Target, the methicillin resistance regulatory protein MecI: MSDHQPIKPTETELEILQILWEHGPQTVRFVNEKQNEMKEVGYTTTLKIMQIMAEKNFIAADKTNRSHVYQALLPEEATQKQLLDKFLDTTFRGSAMKLVMQALGNHRTSEEELNQIRNLLDKLEGGQK

Starting binder, a nanobody (VHH) of 121 residues: EVQLLESGGGLVQPGGSLRLSCAASGFPIGWFVMSWVRQAPGKGPEWVSGIITINGKTYYADSVKGRFTISRDNSKNTLYLQMNSLRAEDTAVYYCARSYLFGGKFHVDYRGQGTLVTVSS

Folding the sequences together gives this model.
Amino acid sequence: MSDHQPIKPTETELEILQILWEHGPQTVRFVNEKQNEMKEVGYTTTLKIMQIMAEKNFIAADKTNRSHVYQALLPEEATQKQLLDKFLDTTFRGSAMKLVMQALGNHRTSEEELNQIRNLLDKLEGGQK
Amino acid sequence: EVQLLESGGGLVQPGGSLRLSCAASGFPIGWFVMSWVRQAPGKGPEWVSGIITINGKTYYADSVKGRFTISRDNSKNTLYLQMNSLRAEDTAVYYCARSYLFGGKFHVDYRGQGTLVTVSS
């Protein structure tokens, strides 16, 4: 494995991972067919992207048959957690408080959402007793 | 529900061999990366070996390279560890783990209860 491989999937790479997370190991054709349910994507484009993803260790290929089968290496939950952690570190210098304050300041928060946030805060304070 | 049940541990003399098995249930191992982790008495967990189950590519800690062989049988939903040329420092509880590969490192998602391997004269 190389120190230079990126850890952050592109939007298209994440789309392909979501297909593999949902359906298990699959061929390029299967993935391409799933992509085409949403938008037009050429087979060769999907193939090239998945080959690059394999070089990045995002997926792994079984090459024993003519139609290669690919397994996701990145799990959904851990990938999402690491993307969030990276975003927190790079944009908010590791401050969860800054992230929360920015999200609330940029988002029109309903009375229901504010009550849910208050309930969460109450739970956390109660848990400290 | 995910379950991993290790077996095959026991007492063996230095230079001996053991084969560990891990029966997985609640998920197909062919969808995941699988690994073995061990914990020696008084020490923290140490990753031993991992396998990408779709293609069989294997990875080993330097301390076990050439002596241990990880393998799997996806149709039996079973992971194996063949341990040869055992040494006293291999004494540990060995855990089967469902894992993922991220940032070039194996990370444990779930692990079993373990099987004790004791290497002693």

The site on MecI combines strand residues (A60, A61, Q71), loops (G24 to P25 and L73 to P75) and nearby helical residues such as H23 and Q82. In the starting binder, CDR1 rests W31 against target H23, G24 and P25, while the backbone of F32 hydrogen bonds to target Q71. CDR2 lays I52, I54 and N55 across the strands and adjoining loops, and CDR3 reaches the region of target L74 and P75 with Y100 and F102.

Residues are numbered sequentially along each chain, not by an antibody scheme. Each mutant is compared with the baseline, meaning the best design up to that point. All structures and binding effects described here come from computation rather than measurement.

According to the model, W31N in CDR1 likely diminishes binding severely. The tryptophan covers target H23, G24 and P25, whereas the mutant cannot be placed on the target with confidence. A broad, flat ring suits the surface offered by glycine and proline, and the small polar asparagine probably cannot cover it.

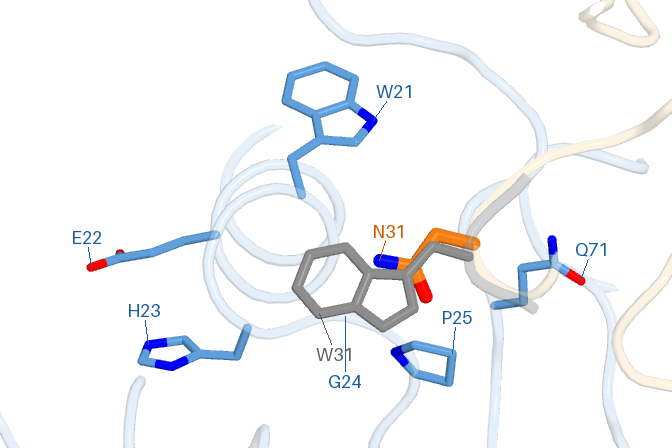
W31N near target W21 to P25 and Q71, with the old side chain in gray, the new one in orange and target residues in blue. These views use one predicted model apiece and draw its polar contacts as dashes; the description keeps to bonds found in a majority of the models.

With F102D in CDR3, the complex is predicted to form about as readily as before. Phenylalanine lies against target I7, L74 and Q82; aspartate gives up that packing and hydrogen bonds to Q82 instead. The polar gain appears to offset the nonpolar loss, and the starting design remains the baseline.

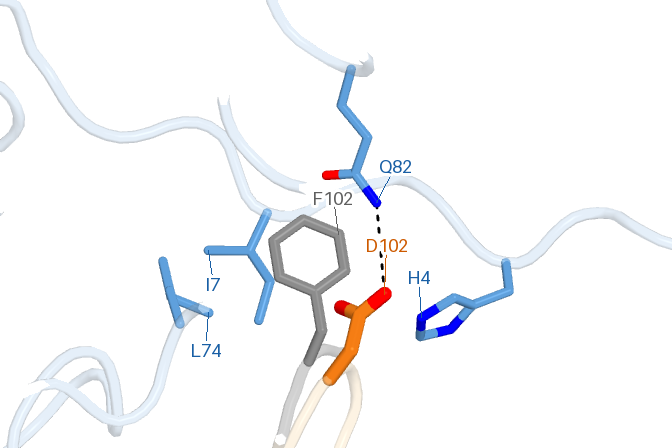
F102D beside target H4, I7, L74 and Q82.

F32T in CDR1 is likely a major setback for predicted binding. Binder F32 bonds to target Q71 through its backbone, which threonine could in principle also do, yet the mutant has no reliable bound position. The contact alone does not explain this; the aromatic ring may support the shape of the loop.

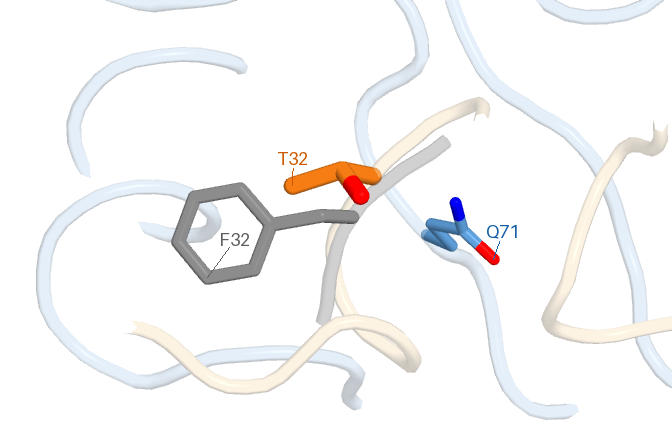
F32T shown with target Q71.

With G30T in CDR1, the binder is expected to outbind the baseline. Glycine and threonine both only graze target P25 and Q71, so direct contacts do not account for the gain. One possibility is that threonine, being less flexible than glycine, steadies the loop that carries W31 and F32. G30T is carried forward.

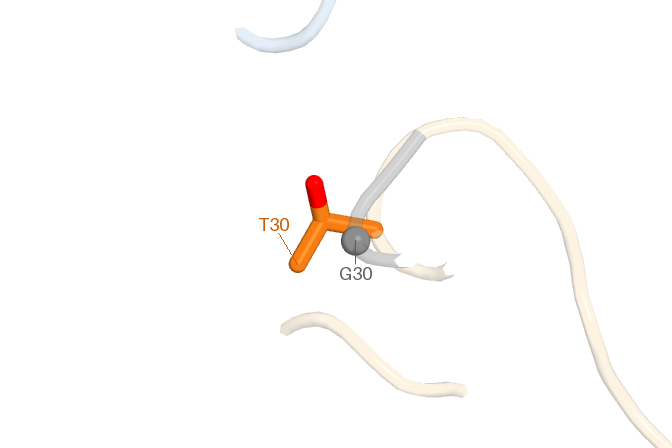
G30T, with no target residue close enough to be drawn.

The model indicates that F32Q, made on this new baseline, likely weakens binding greatly. The baseline has the backbone hydrogen bond to target Q71, but the mutant yields no dependable complex. Glutamine is longer than threonine and is no more able to replace phenylalanine, which suggests that the position needs ring shape or nonpolar bulk.

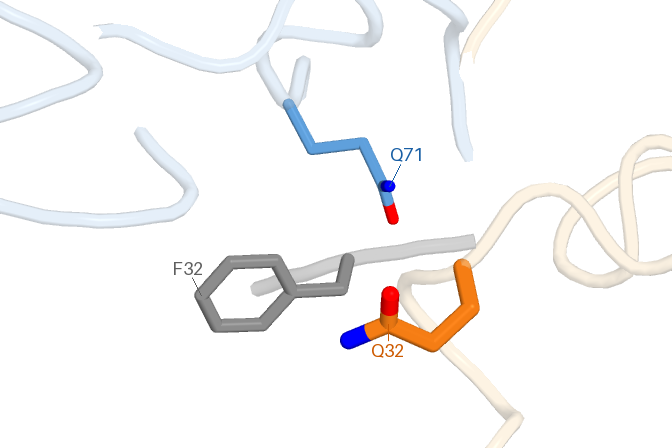
F32Q shown with target Q71.

When W31N is made alongside T30, the complex is predicted to form less readily. Tryptophan again lies over target H23, G24 and P25, and with asparagine the placement of the binder becomes uncertain. The penalty is clear, although less severe than in the starting design.

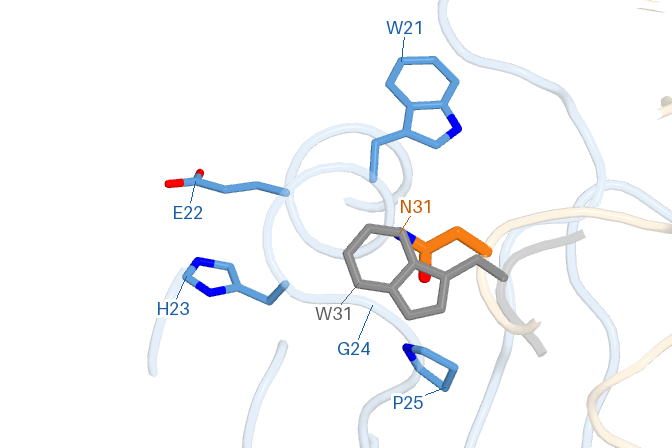
W31N beside target W21, E22, H23, G24 and P25.

W31T is likewise a predicted setback, and a large one. The ring that meets target H23, G24 and P25 is removed, and no convincing binding mode emerges. Threonine offers a methyl group that asparagine lacks, but both are probably too small to stand in for the indole.

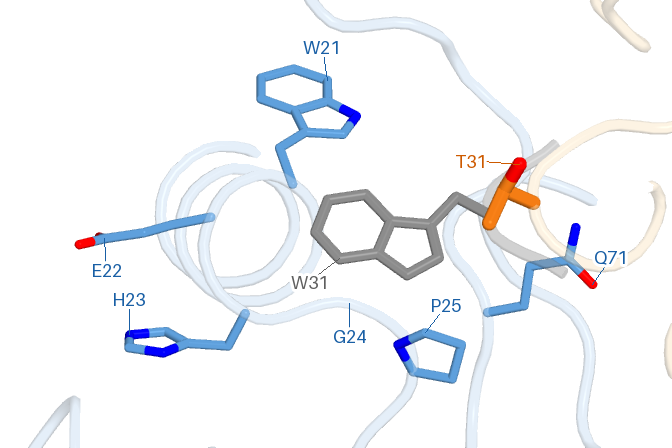
W31T near target W21 to P25 and Q71.

As long as it carries I52K in CDR2, the binder is expected to fall far short of the baseline. In the baseline, I52 sits against target A60 and L73, both nonpolar; the mutant has no well-defined position on the target. Lysine would bring a charge into this patch, and the cost of removing water from that charge is a plausible cause.

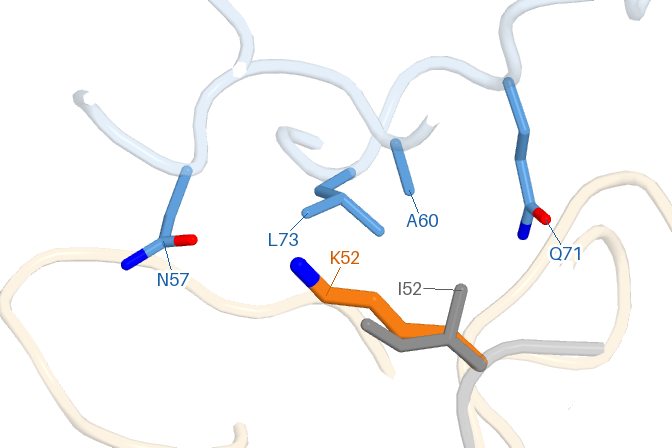
I52K laid onto the earlier design's pose, with target N57, A60, Q71 and L73.

By the model's account, N55L in CDR2 likely reduces binding sharply. The asparagine hydrogen bonds to the backbone of A61 in a target strand, and the leucine mutant cannot be positioned reliably. Leucine is similar in size but has no polar side-chain atoms, so the loss of that bond is the likely reason.

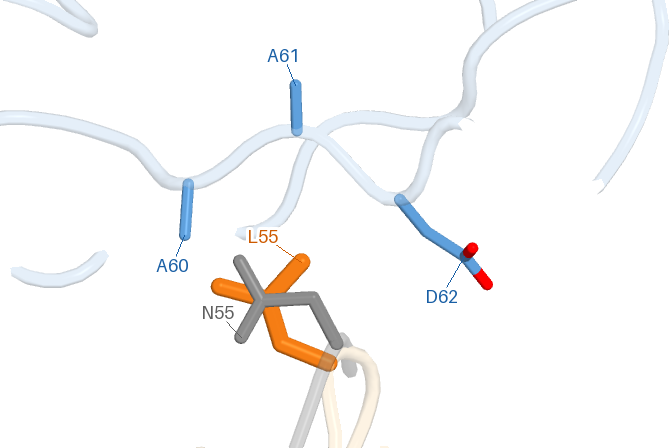
N55L beside target A60, A61 and D62.

After T30E, the modelled complex forms less readily. Glutamate, like threonine, only brushes target P25 and Q71, and binder W31 even adds a contact with target E22. The contacts therefore do not explain the decline. A long, charged side chain may support the loop less well than a short, branched one, and T30 stays.

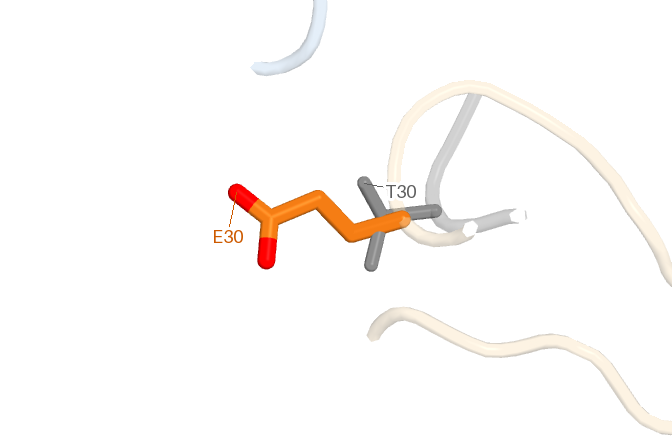
T30E, with no target residue near enough to appear.

F102E is likely an improvement in predicted binding. Phenylalanine contacts target I7, L74 and Q82; glutamate loses I7 but keeps L74 and hydrogen bonds to Q82. Aspartate makes that bond without reaching L74, so the extra methylene of glutamate plausibly allows both interactions at once. Binder W31 also gains target E22, although the same contact accompanies a decline with T30E. F102E joins G30T in the baseline.

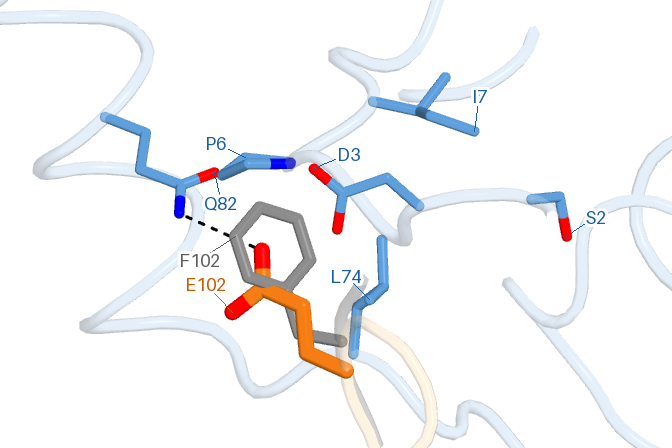
F102E among target S2, D3, P6, I7, L74 and Q82.

With T53S in CDR2, the binder is expected to underperform the baseline by a wide margin. In the baseline, T53 hydrogen bonds to target Q71. Serine retains a hydroxyl, yet the mutant's bound arrangement is uncertain, so the capacity to bond seems insufficient. The threonine methyl may orient the hydroxyl or brace the loop.

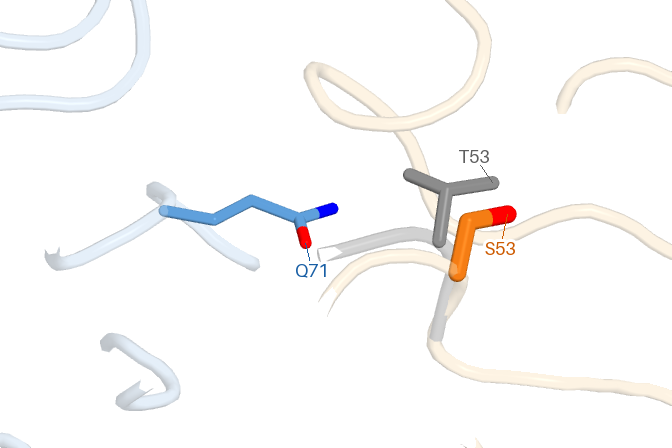
T53S shown with target Q71.

The model suggests that I54V in CDR2 has little effect on binding. Isoleucine touches target P25, A60, D62 and Q71, and its backbone hydrogen bonds to Q71. Valine preserves all of this except the P25 contact, while binder N55 comes to rest against target D62. The shorter branched side chain appears adequate but offers no advantage, and I54 is retained.

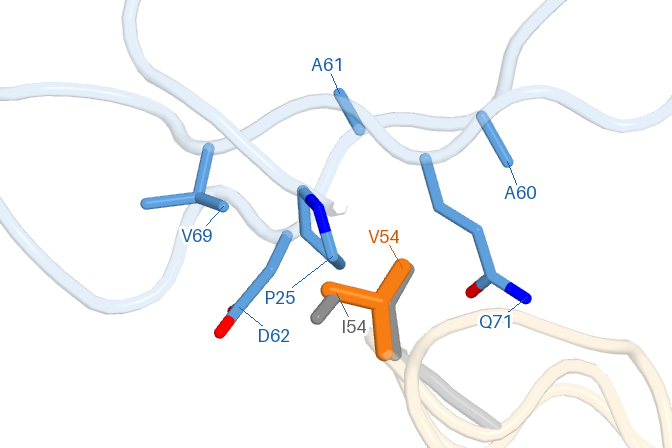
I54V among target P25, A60, A61, D62, V69 and Q71.

When W31N is made on the baseline carrying T30 and E102, the complex is predicted to form far less readily. Here tryptophan spans target E22, H23, G24 and P25, and without it the model again settles on no trustworthy arrangement. The gains at binder positions 30 and 102 evidently do not make the ring dispensable.

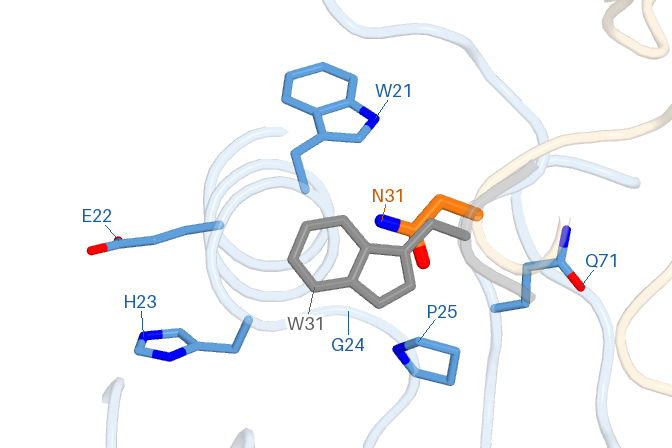
W31N with target W21 to P25 and Q71.

G104R in CDR3 is likely a wash for predicted binding. Neither glycine nor arginine keeps a persistent contact with the target. The large, charged side chain is probably accommodated in solvent, and the substitution is not carried forward.

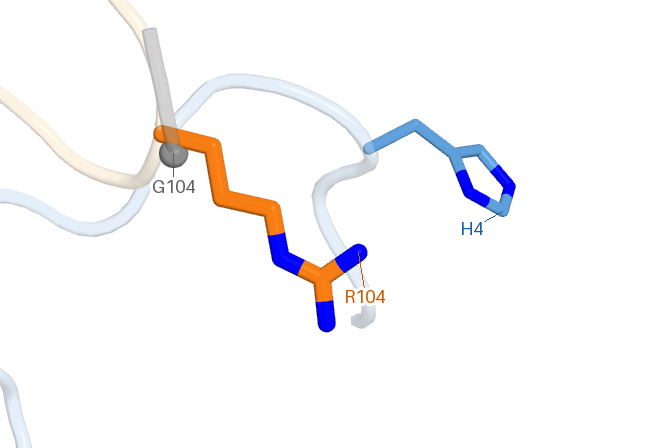
G104R shown with target H4.

With Y100W in CDR3, the binder is expected to bind more strongly than the baseline. Tyrosine contacts only target P75 in the baseline, whereas tryptophan reaches target W21, L73 and L74 as well. The larger ring system appears to cover this hydrophobic patch more completely, and the substitution is kept.

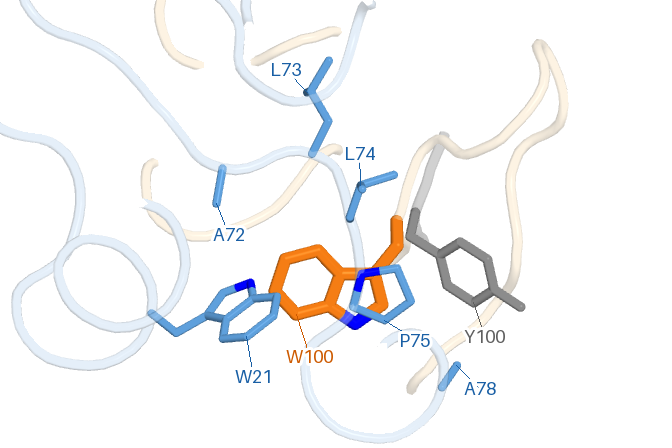
Y100W among target W21, A72, L73, L74, P75 and A78.

The best design of the series combines G30T, Y100W and F102E: EVQLLESGGGLVQPGGSLRLSCAASGFPITWFVMSWVRQAPGKGPEWVSGIITINGKTYYADSVKGRFTISRDNSKNTLYLQMNSLRAEDTAVYYCARSWLEGGKFHVDYRGQGTLVTVSS

Its predicted binding ranks far above that of the starting design, and its interface is modelled with moderate confidence. Between W100 and E102, binder L101 lies against target L73 and forms a backbone-to-backbone hydrogen bond with it.

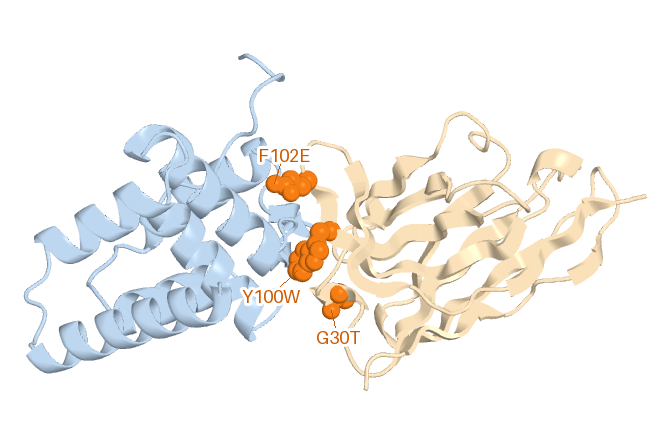
The whole final complex, with the target in pale blue, the binder in pale orange and the side chains that differ from the start as orange spheres.

Overall, the predictions favor a binder with large aromatic side chains on two patches of MecI: W31 over target E22 to P25, and W100 against target W21 and L73 to P75. In CDR2 they favor nonpolar I52 against target A60 and L73, T53 bonding to target Q71, a branched aliphatic residue at 54 (isoleucine or valine), and N55 bonding to the backbone of target A61. Binder position 102 does best with glutamate, which can both touch target L74 and bond to Q82. T30 and F32 are also preferred, possibly because they shape CDR1.

The predictions argue against small polar residues at binder position 31, polar replacements for the ring at 32, lysine at 52, glutamate at 30 and a nonpolar side chain at 55. Even the conservative step from threonine to serine at 53 is costly. Position 104, which has no lasting contact with the target, tolerates arginine but is predicted to gain nothing from it.